# A minibinder at the sheet edge of a lactococcin 972 family bacteriocin

Target, a lactococcin 972 family bacteriocin from Bacilli: MKLKRFLIFLMLAPSISISTPATVDATVKSPTFHGVKIHWEYGRTFFTYSYSIVQTGRFTHSATANSTFSGWKRPGVKAVAKQYVGWRSAVAYWNCR

Starting minibinder, 63 residues: MVKAKAYVNSDGDVYIRIRYDDEEFFERTSDIEEGETVTVGVSIDDEDYEFTLNVNKEYVLDE

Co-folded model of the target and the binder:
């Protein structure tokens, strides 16, 4: 019993060390476009990068992080933008059309 | 204070200009015809703003 718990703990430890979501300070919103909610996630990662993620199954959409543009994506395709910003303000956009 | 305007340049491209304090941010949006609107959400240091803009009209948000 103790050995099995150790093995499970060891398996989880590498996942924690490899996974970096703990260093991401993400905000998730559901803005409304034409009466339909879309998914927008943005924030900083590793303290120095700005990012924006936009997902919708209904509209052509895009994400922008500061001055980095994801391009326009078809409905169902995830839009992701990320840019190094250092100590500058992080700015994130969502767009739908 | 945040200001936003959608406008058309001499090449026919549509831009959205966001002004926050002394900084300006530009986002290119394409193929918006006269009379259409674009909806843009923007977050600046976790403060969220949303604009529905007509071409060549400026909008100002008070905080």
């Amino acid at each position: 019993m103790k050995l099995k718990r150790f093995l499970i703990f060891l398996m989880l430890a590498p996942s924690i060390s490899i996974s970096t979501p703990a260093t991401v300070d993400a905000t998730v919103k559901s803005p409304t476009f034409h009466g339909v909610k879309i998914h927008w996630e943005y924030g900083r990662t590793f303290f120095t990068y700005s990012y924006s993620i936009v997902q919708t199954g209904r509209f052509t959409h895009s994400a922008t992080a500061n001055s980095t543009f994801s391009g326009w994506k078809r409905p169902g395709v995830k839009a992701v933008a990320k840019q190094y910003v250092g100590w500058r303000s992080a700015v994130a956009y969502w767009n739908c059309r | 204070m945040v200001k936003a305007k959608a406008y058309v340049n001499s090449d026919g491209d549509v831009y959205i200009r966001i002004r926050y304090d002394d900084e300006e941010f530009f986002e290119r949006t394409s193929d918006i015809e006269e009379g259409e609107t674009v909806t843009v959400g923007v977050s600046i240091d976790d403060e969220d703003y949303e604009f529905t803009l007509n071409v060549n009209k400026e909008y100002v948000l008070d905080e």

The site centered on the target strand from V91 to C96. The binder's fourth strand paired with it, making backbone hydrogen bonds from G41 to target W94 and from S43 to target A92. The third strand lay against target V91, Y93, T64 and N95, while the fifth reached target K29, Y42 and W94.

All structures and binding effects here were computed, and none was tested experimentally. Residues belong to the binder unless marked as the target's.

## The paired strand and its neighbors

The first variant was G41M+I44F+D46Y. G41 had paired with target W94, I44 had rested on target V91, and loop residue D46 had grazed target T27 and Y42. The mutations left a weaker predicted binder, which could not be placed reliably on the target. A side chain at 41 may have crowded the strand pairing, although the other changes could also have contributed.

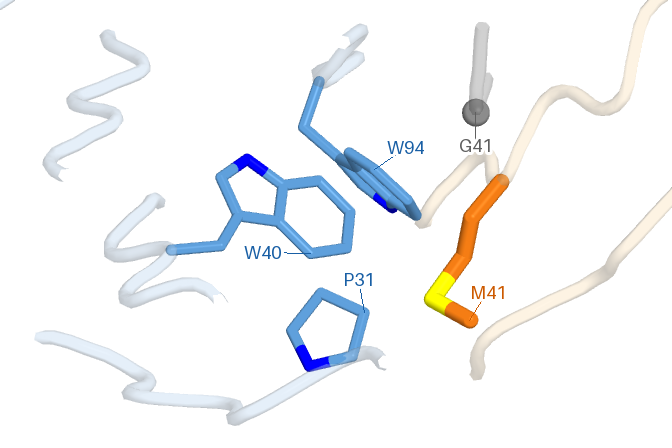
G41M beside target P31, W40 and W94, with the old side chain in gray, the new one in orange and target residues in blue. In every panel, a dashed line is a polar contact in that particular model; the text follows the consensus of the predictions, so the two can differ.

F25Y+T29L changed the third strand, where F25 had lain against target V91 and T29 had brushed target W72. Predicted affinity improved greatly, and this became the working design. Y25 stayed on target V91, while L29 packed against target F69. In the following loop, the S30 backbone hydrogen bond moved from target R97 to target W72, D31 made one to target R97, and I32 settled on target W72. V40 lost its packing on target N95, and D45 its hydrogen bond to target S89. Leucine covering an aromatic ring seemed the likeliest source of the gain, but neither mutation was tried alone.

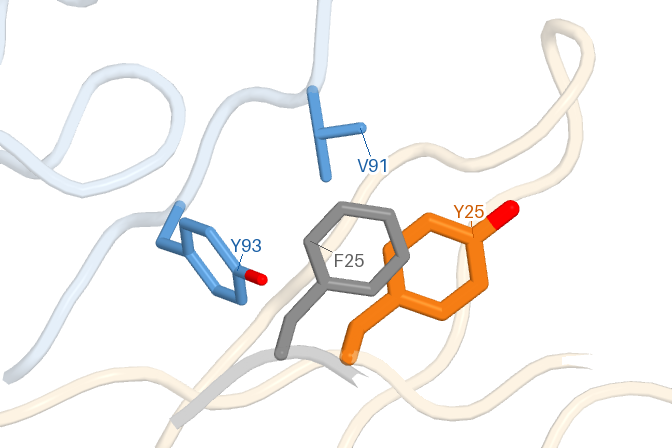
F25Y with target V91 and Y93.

I32L+V60E altered two loop residues: I32, on target W72, and V60, which had no lasting target contact. The result was a predicted hit comparable to the working design, which was retained. L32 touched target W72 and R97, E36 lost its packing on that arginine, and E60 stayed clear of the interface. One contact may simply have replaced another.

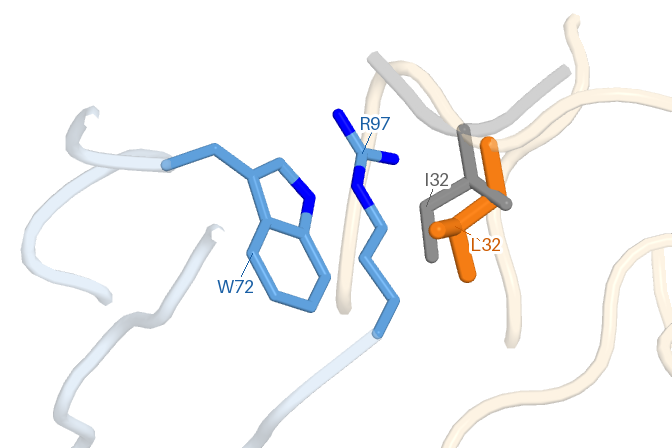
I32L with target W72 and R97.

R28Q+E33K+D46T replaced three peripheral residues. R28 had skimmed target F69, E33 target R97, and D46 target T27 and Y42. The changes left the binder weaker in the prediction. Q28 remained marginal, K33 and T46 made no steady contact, and I32 replaced E36 in packing on target R97. These small shifts explained little, though a lysine near that arginine could have been repulsive.

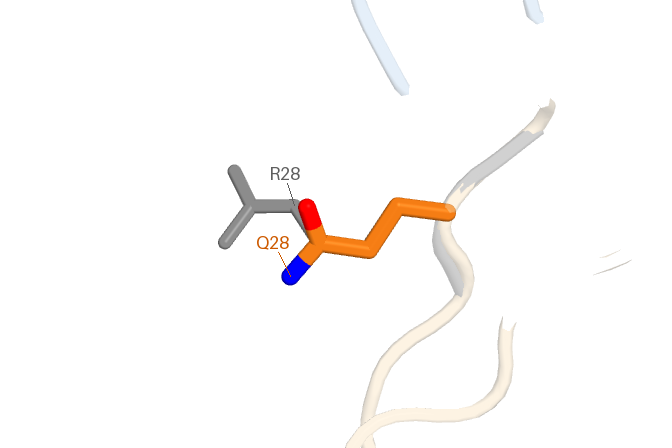
R28Q, with no target residue near enough to draw.

V40F+I44N fell within the paired strand, where V40 had lightly touched target Y93, W94 and N95, and I44 target V91. Computed affinity declined sharply, and no dependable complex emerged. Phenylalanine may have been too large for the seam between the strands, while asparagine favors sheet structure much less than isoleucine does.

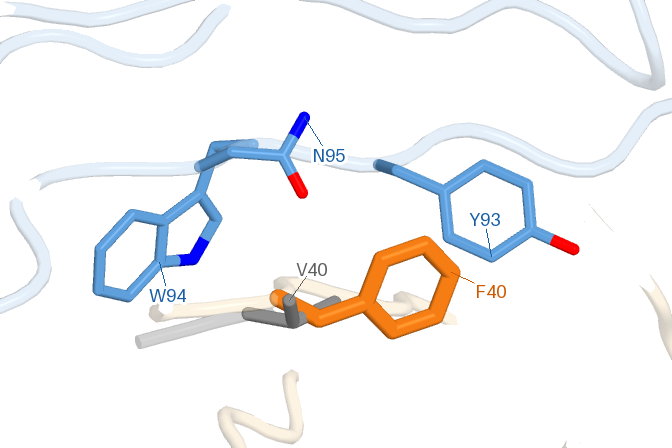
V40F laid onto the earlier design's pose, with target Y93, W94 and N95.

Next came L29P+T39I. L29 had covered target F69, and T39 had packed against target F33 and W94 while pairing with the backbone of target C96. This was a far weaker predicted hit than the working design, with no settled binding mode. Proline lacks an amide hydrogen and probably distorted the third strand, obscuring any separate effect of I39.

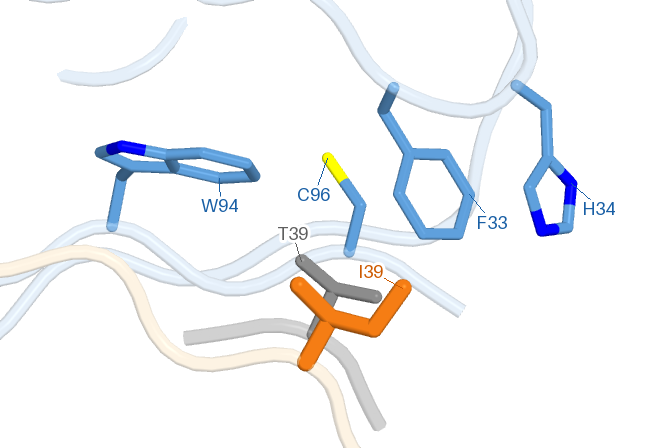
T39I with target F33, H34, W94 and C96.

V42M+D46I changed a valine that had sat on target Y93 and the aspartate at the fringe of target T27 and Y42. The pair made for a weaker modeled binder. M42 reached both target V91 and Y93, I46 only grazed target Y42, and D48 stopped packing against target K29. The extra reach may not have repaid the loss of a good strand former, or removing the aspartate may have carried its own cost.

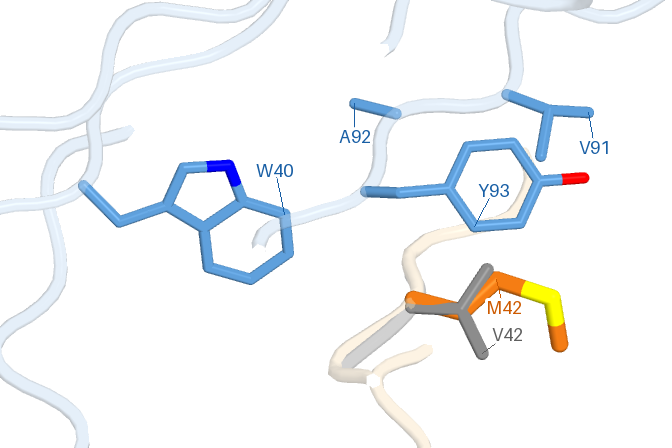
V42M with target W40, V91, A92 and Y93.

## Around target R97 and the flanking strands

E36K+G41N changed two fourth-strand residues: E36, which had packed and formed a salt bridge with target R97, and G41, opposite target W94. Predicted affinity fell steeply, and the binder had no reliable placement. Either mutation offered a plausible cause, since lysine would face a like charge and asparagine would add bulk where the backbones met.

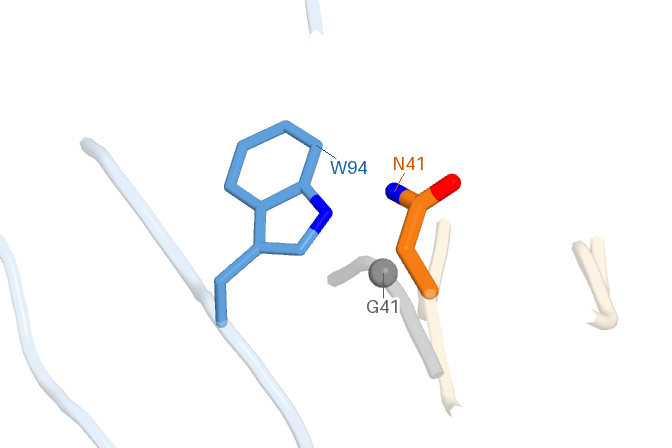
G41N with target W94.

D31A+I32W lay in the loop, where D31 had made a backbone hydrogen bond to target R97 and I32 had leaned on target W72. The variant was a much weaker computed hit than the working design and gave no convincing complex. Alanine can still make backbone bonds, so I suspected tryptophan's bulk or a change in loop shape, particularly as leucine had been tolerated at 32.

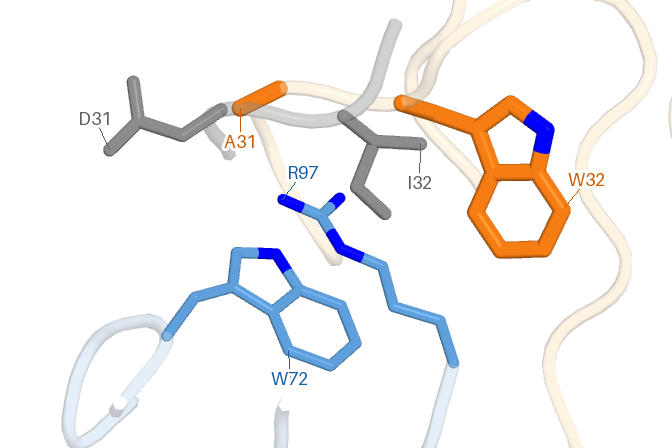
D31A+I32W with target W72 and R97.

In F26D+E36M, the third-strand phenylalanine had only skirted target N66 and Y93, whereas the glutamate had bridged to target R97. These mutations left a far weaker predicted binder whose position was uncertain. Methionine could not supply the salt bridge, and aspartate, a poor strand former, may have unsettled the binder's sheet.

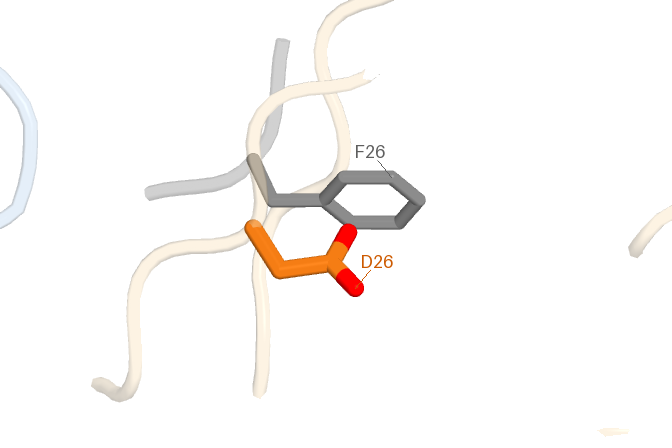
F26D, with no target residue within drawing distance.

F26Y+S30R+E50I changed that same peripheral phenylalanine along with S30, whose backbone bond went to target W72, and fifth-strand E50, which had lain on target W94. Modeled affinity dropped markedly, with no trustworthy pose to inspect. Arginine might have been unwelcome in a loop close to target R97, but the contacts did not identify a cause.

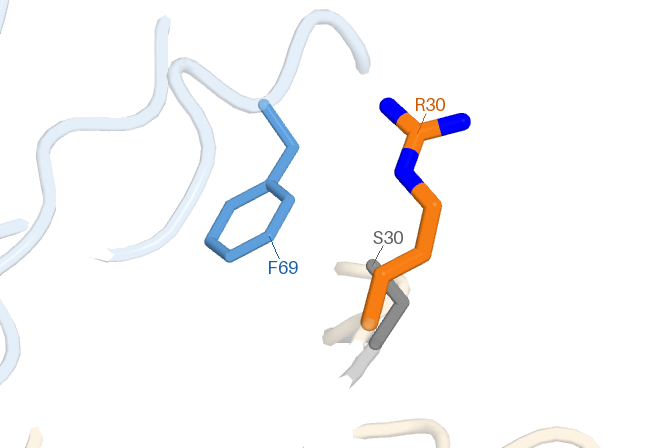
S30R with target F69.

## Target N95 and the surrounding aromatics

E27Q+V40T involved two residues near target N95. E27 had hydrogen-bonded to target T64 and N95 and packed against target T64 and Y93, while V40 had made only glancing contacts. The variant was a stronger predicted hit and became the working design. Q27 preserved the glutamate's contacts, and T40 added hydrogen bonds to target N95 and the backbone of target W94. Packing was lost between I18 and target Y93, I32 and target W72, and E36 and target R97. Threonine probably helped by offering a hydroxyl within valine's branched shape, though neutralizing position 27 may also have mattered.

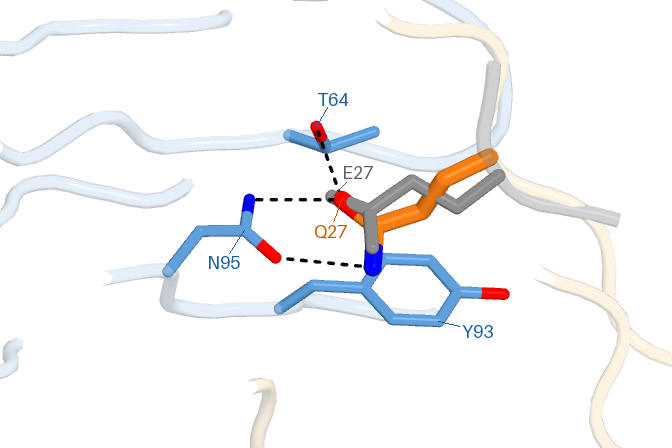
E27Q with target T64, Y93 and N95.

Q27W+E36Q+V38Y replaced the glutamine bonded to target T64 and N95, the glutamate paired with target R97, and a valine resting on target W72. It left the binder much weaker by prediction, without a well-defined docking position. Two large rings may have overfilled the interface just as its polar links were being removed.

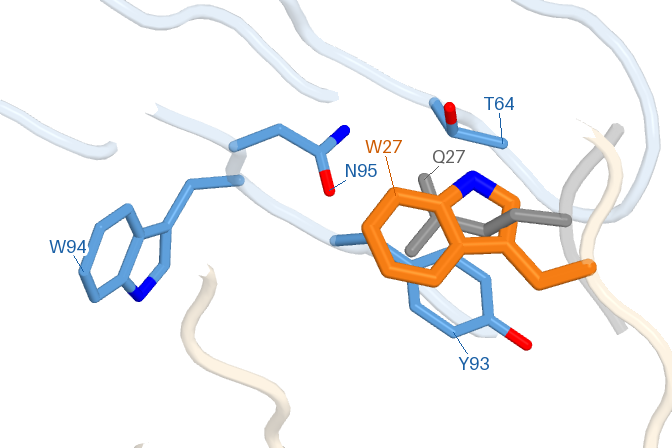
Q27W laid onto the earlier design's pose, with target T64, Y93, W94 and N95.

L29P+E36I+T39N revisited L29 on target F69, E36 at target R97, and T39 against target F33, W94 and C96. Expected affinity declined heavily, and no credible pose was found. Proline was again a suspect, but so were the missing charge and the loss of a branched residue from the paired strand.

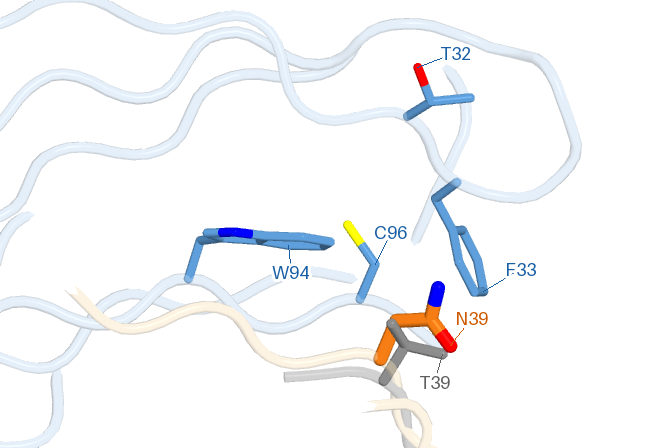
T39N with target T32, F33, W94 and C96.

G41E+E50N changed two neighbors of target W94: G41 had bonded to its backbone, and E50 had packed against it. This was a far weaker predicted hit than the working design and could not be docked with confidence. Methionine, asparagine and glutamate at 41 had now each accompanied the loss of a defined pose, suggesting little room for a side chain, although none was tested alone.

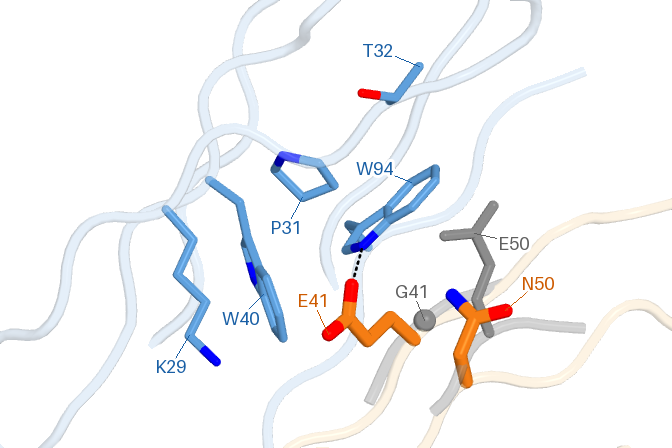
G41E+E50N with target K29, P31, T32, W40 and W94.

F26R+S30W+E50T returned to F26 at the margin of target N66 and Y93, S30 with its backbone bond to target W72, and E50 on target W94. Predicted affinity improved, and the mutations were kept. W30 retained the backbone bond and added packing against target F69, R26 remained peripheral, and T50 still lay on target W94. The new aromatic contact was the most visible explanation, though it was not isolated. The contrast with F26Y+S30R+E50I showed how strongly the prediction depended on which side chains filled the same positions.

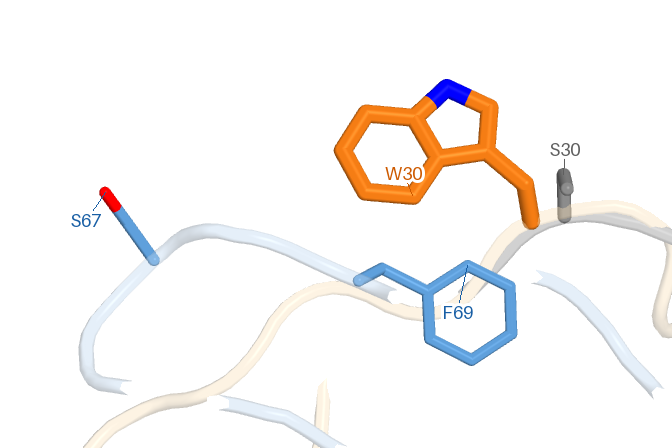
S30W with target S67 and F69.

## The assembled interface

That variant was the best overall, carrying F25Y+F26R+E27Q+T29L+S30W+V40T+E50T, and was predicted to bind far better than the starting design.

Final sequence: MVKAKAYVNSDGDVYIRIRYDDEEYRQRLWDIEEGETVTTGVSIDDEDYTFTLNVNKEYVLDE

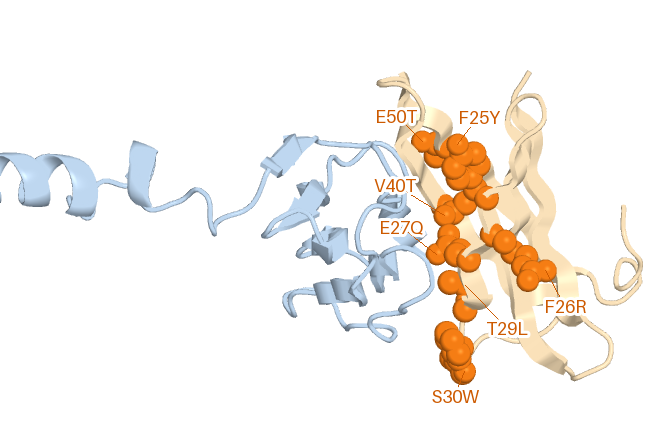
The whole final complex, with the target in pale blue, the binder in pale orange and side chains that differ from the start as orange spheres.

The predictions favored a fourth strand fitted closely to the target's sheet edge, with glycine at 41 and compact, branched side chains around it: V38 on target W72, T39 on target F33 and W94, and V42 on target Y93. Polar partners suited target N95, supplied by T40 and Q27, while L29 and W30 gave target F69 a hydrophobic cover. Y25 on target V91, T50 on target W94 and S43 bonded to target K29 and Y42 filled out the site, with acidic E36 and D48 meeting target R97 and K29 at either end.

Because mutations always came in groups, the cautions remained inferences. The predictions argued against a side chain at 41, proline at 29, large rings at 27, 32, 38 or 40, and giving up E36, T39, I44 or D46. They favored preserving the strand pairing while adding hydrogen bonds at its center and nonpolar packing on target F69.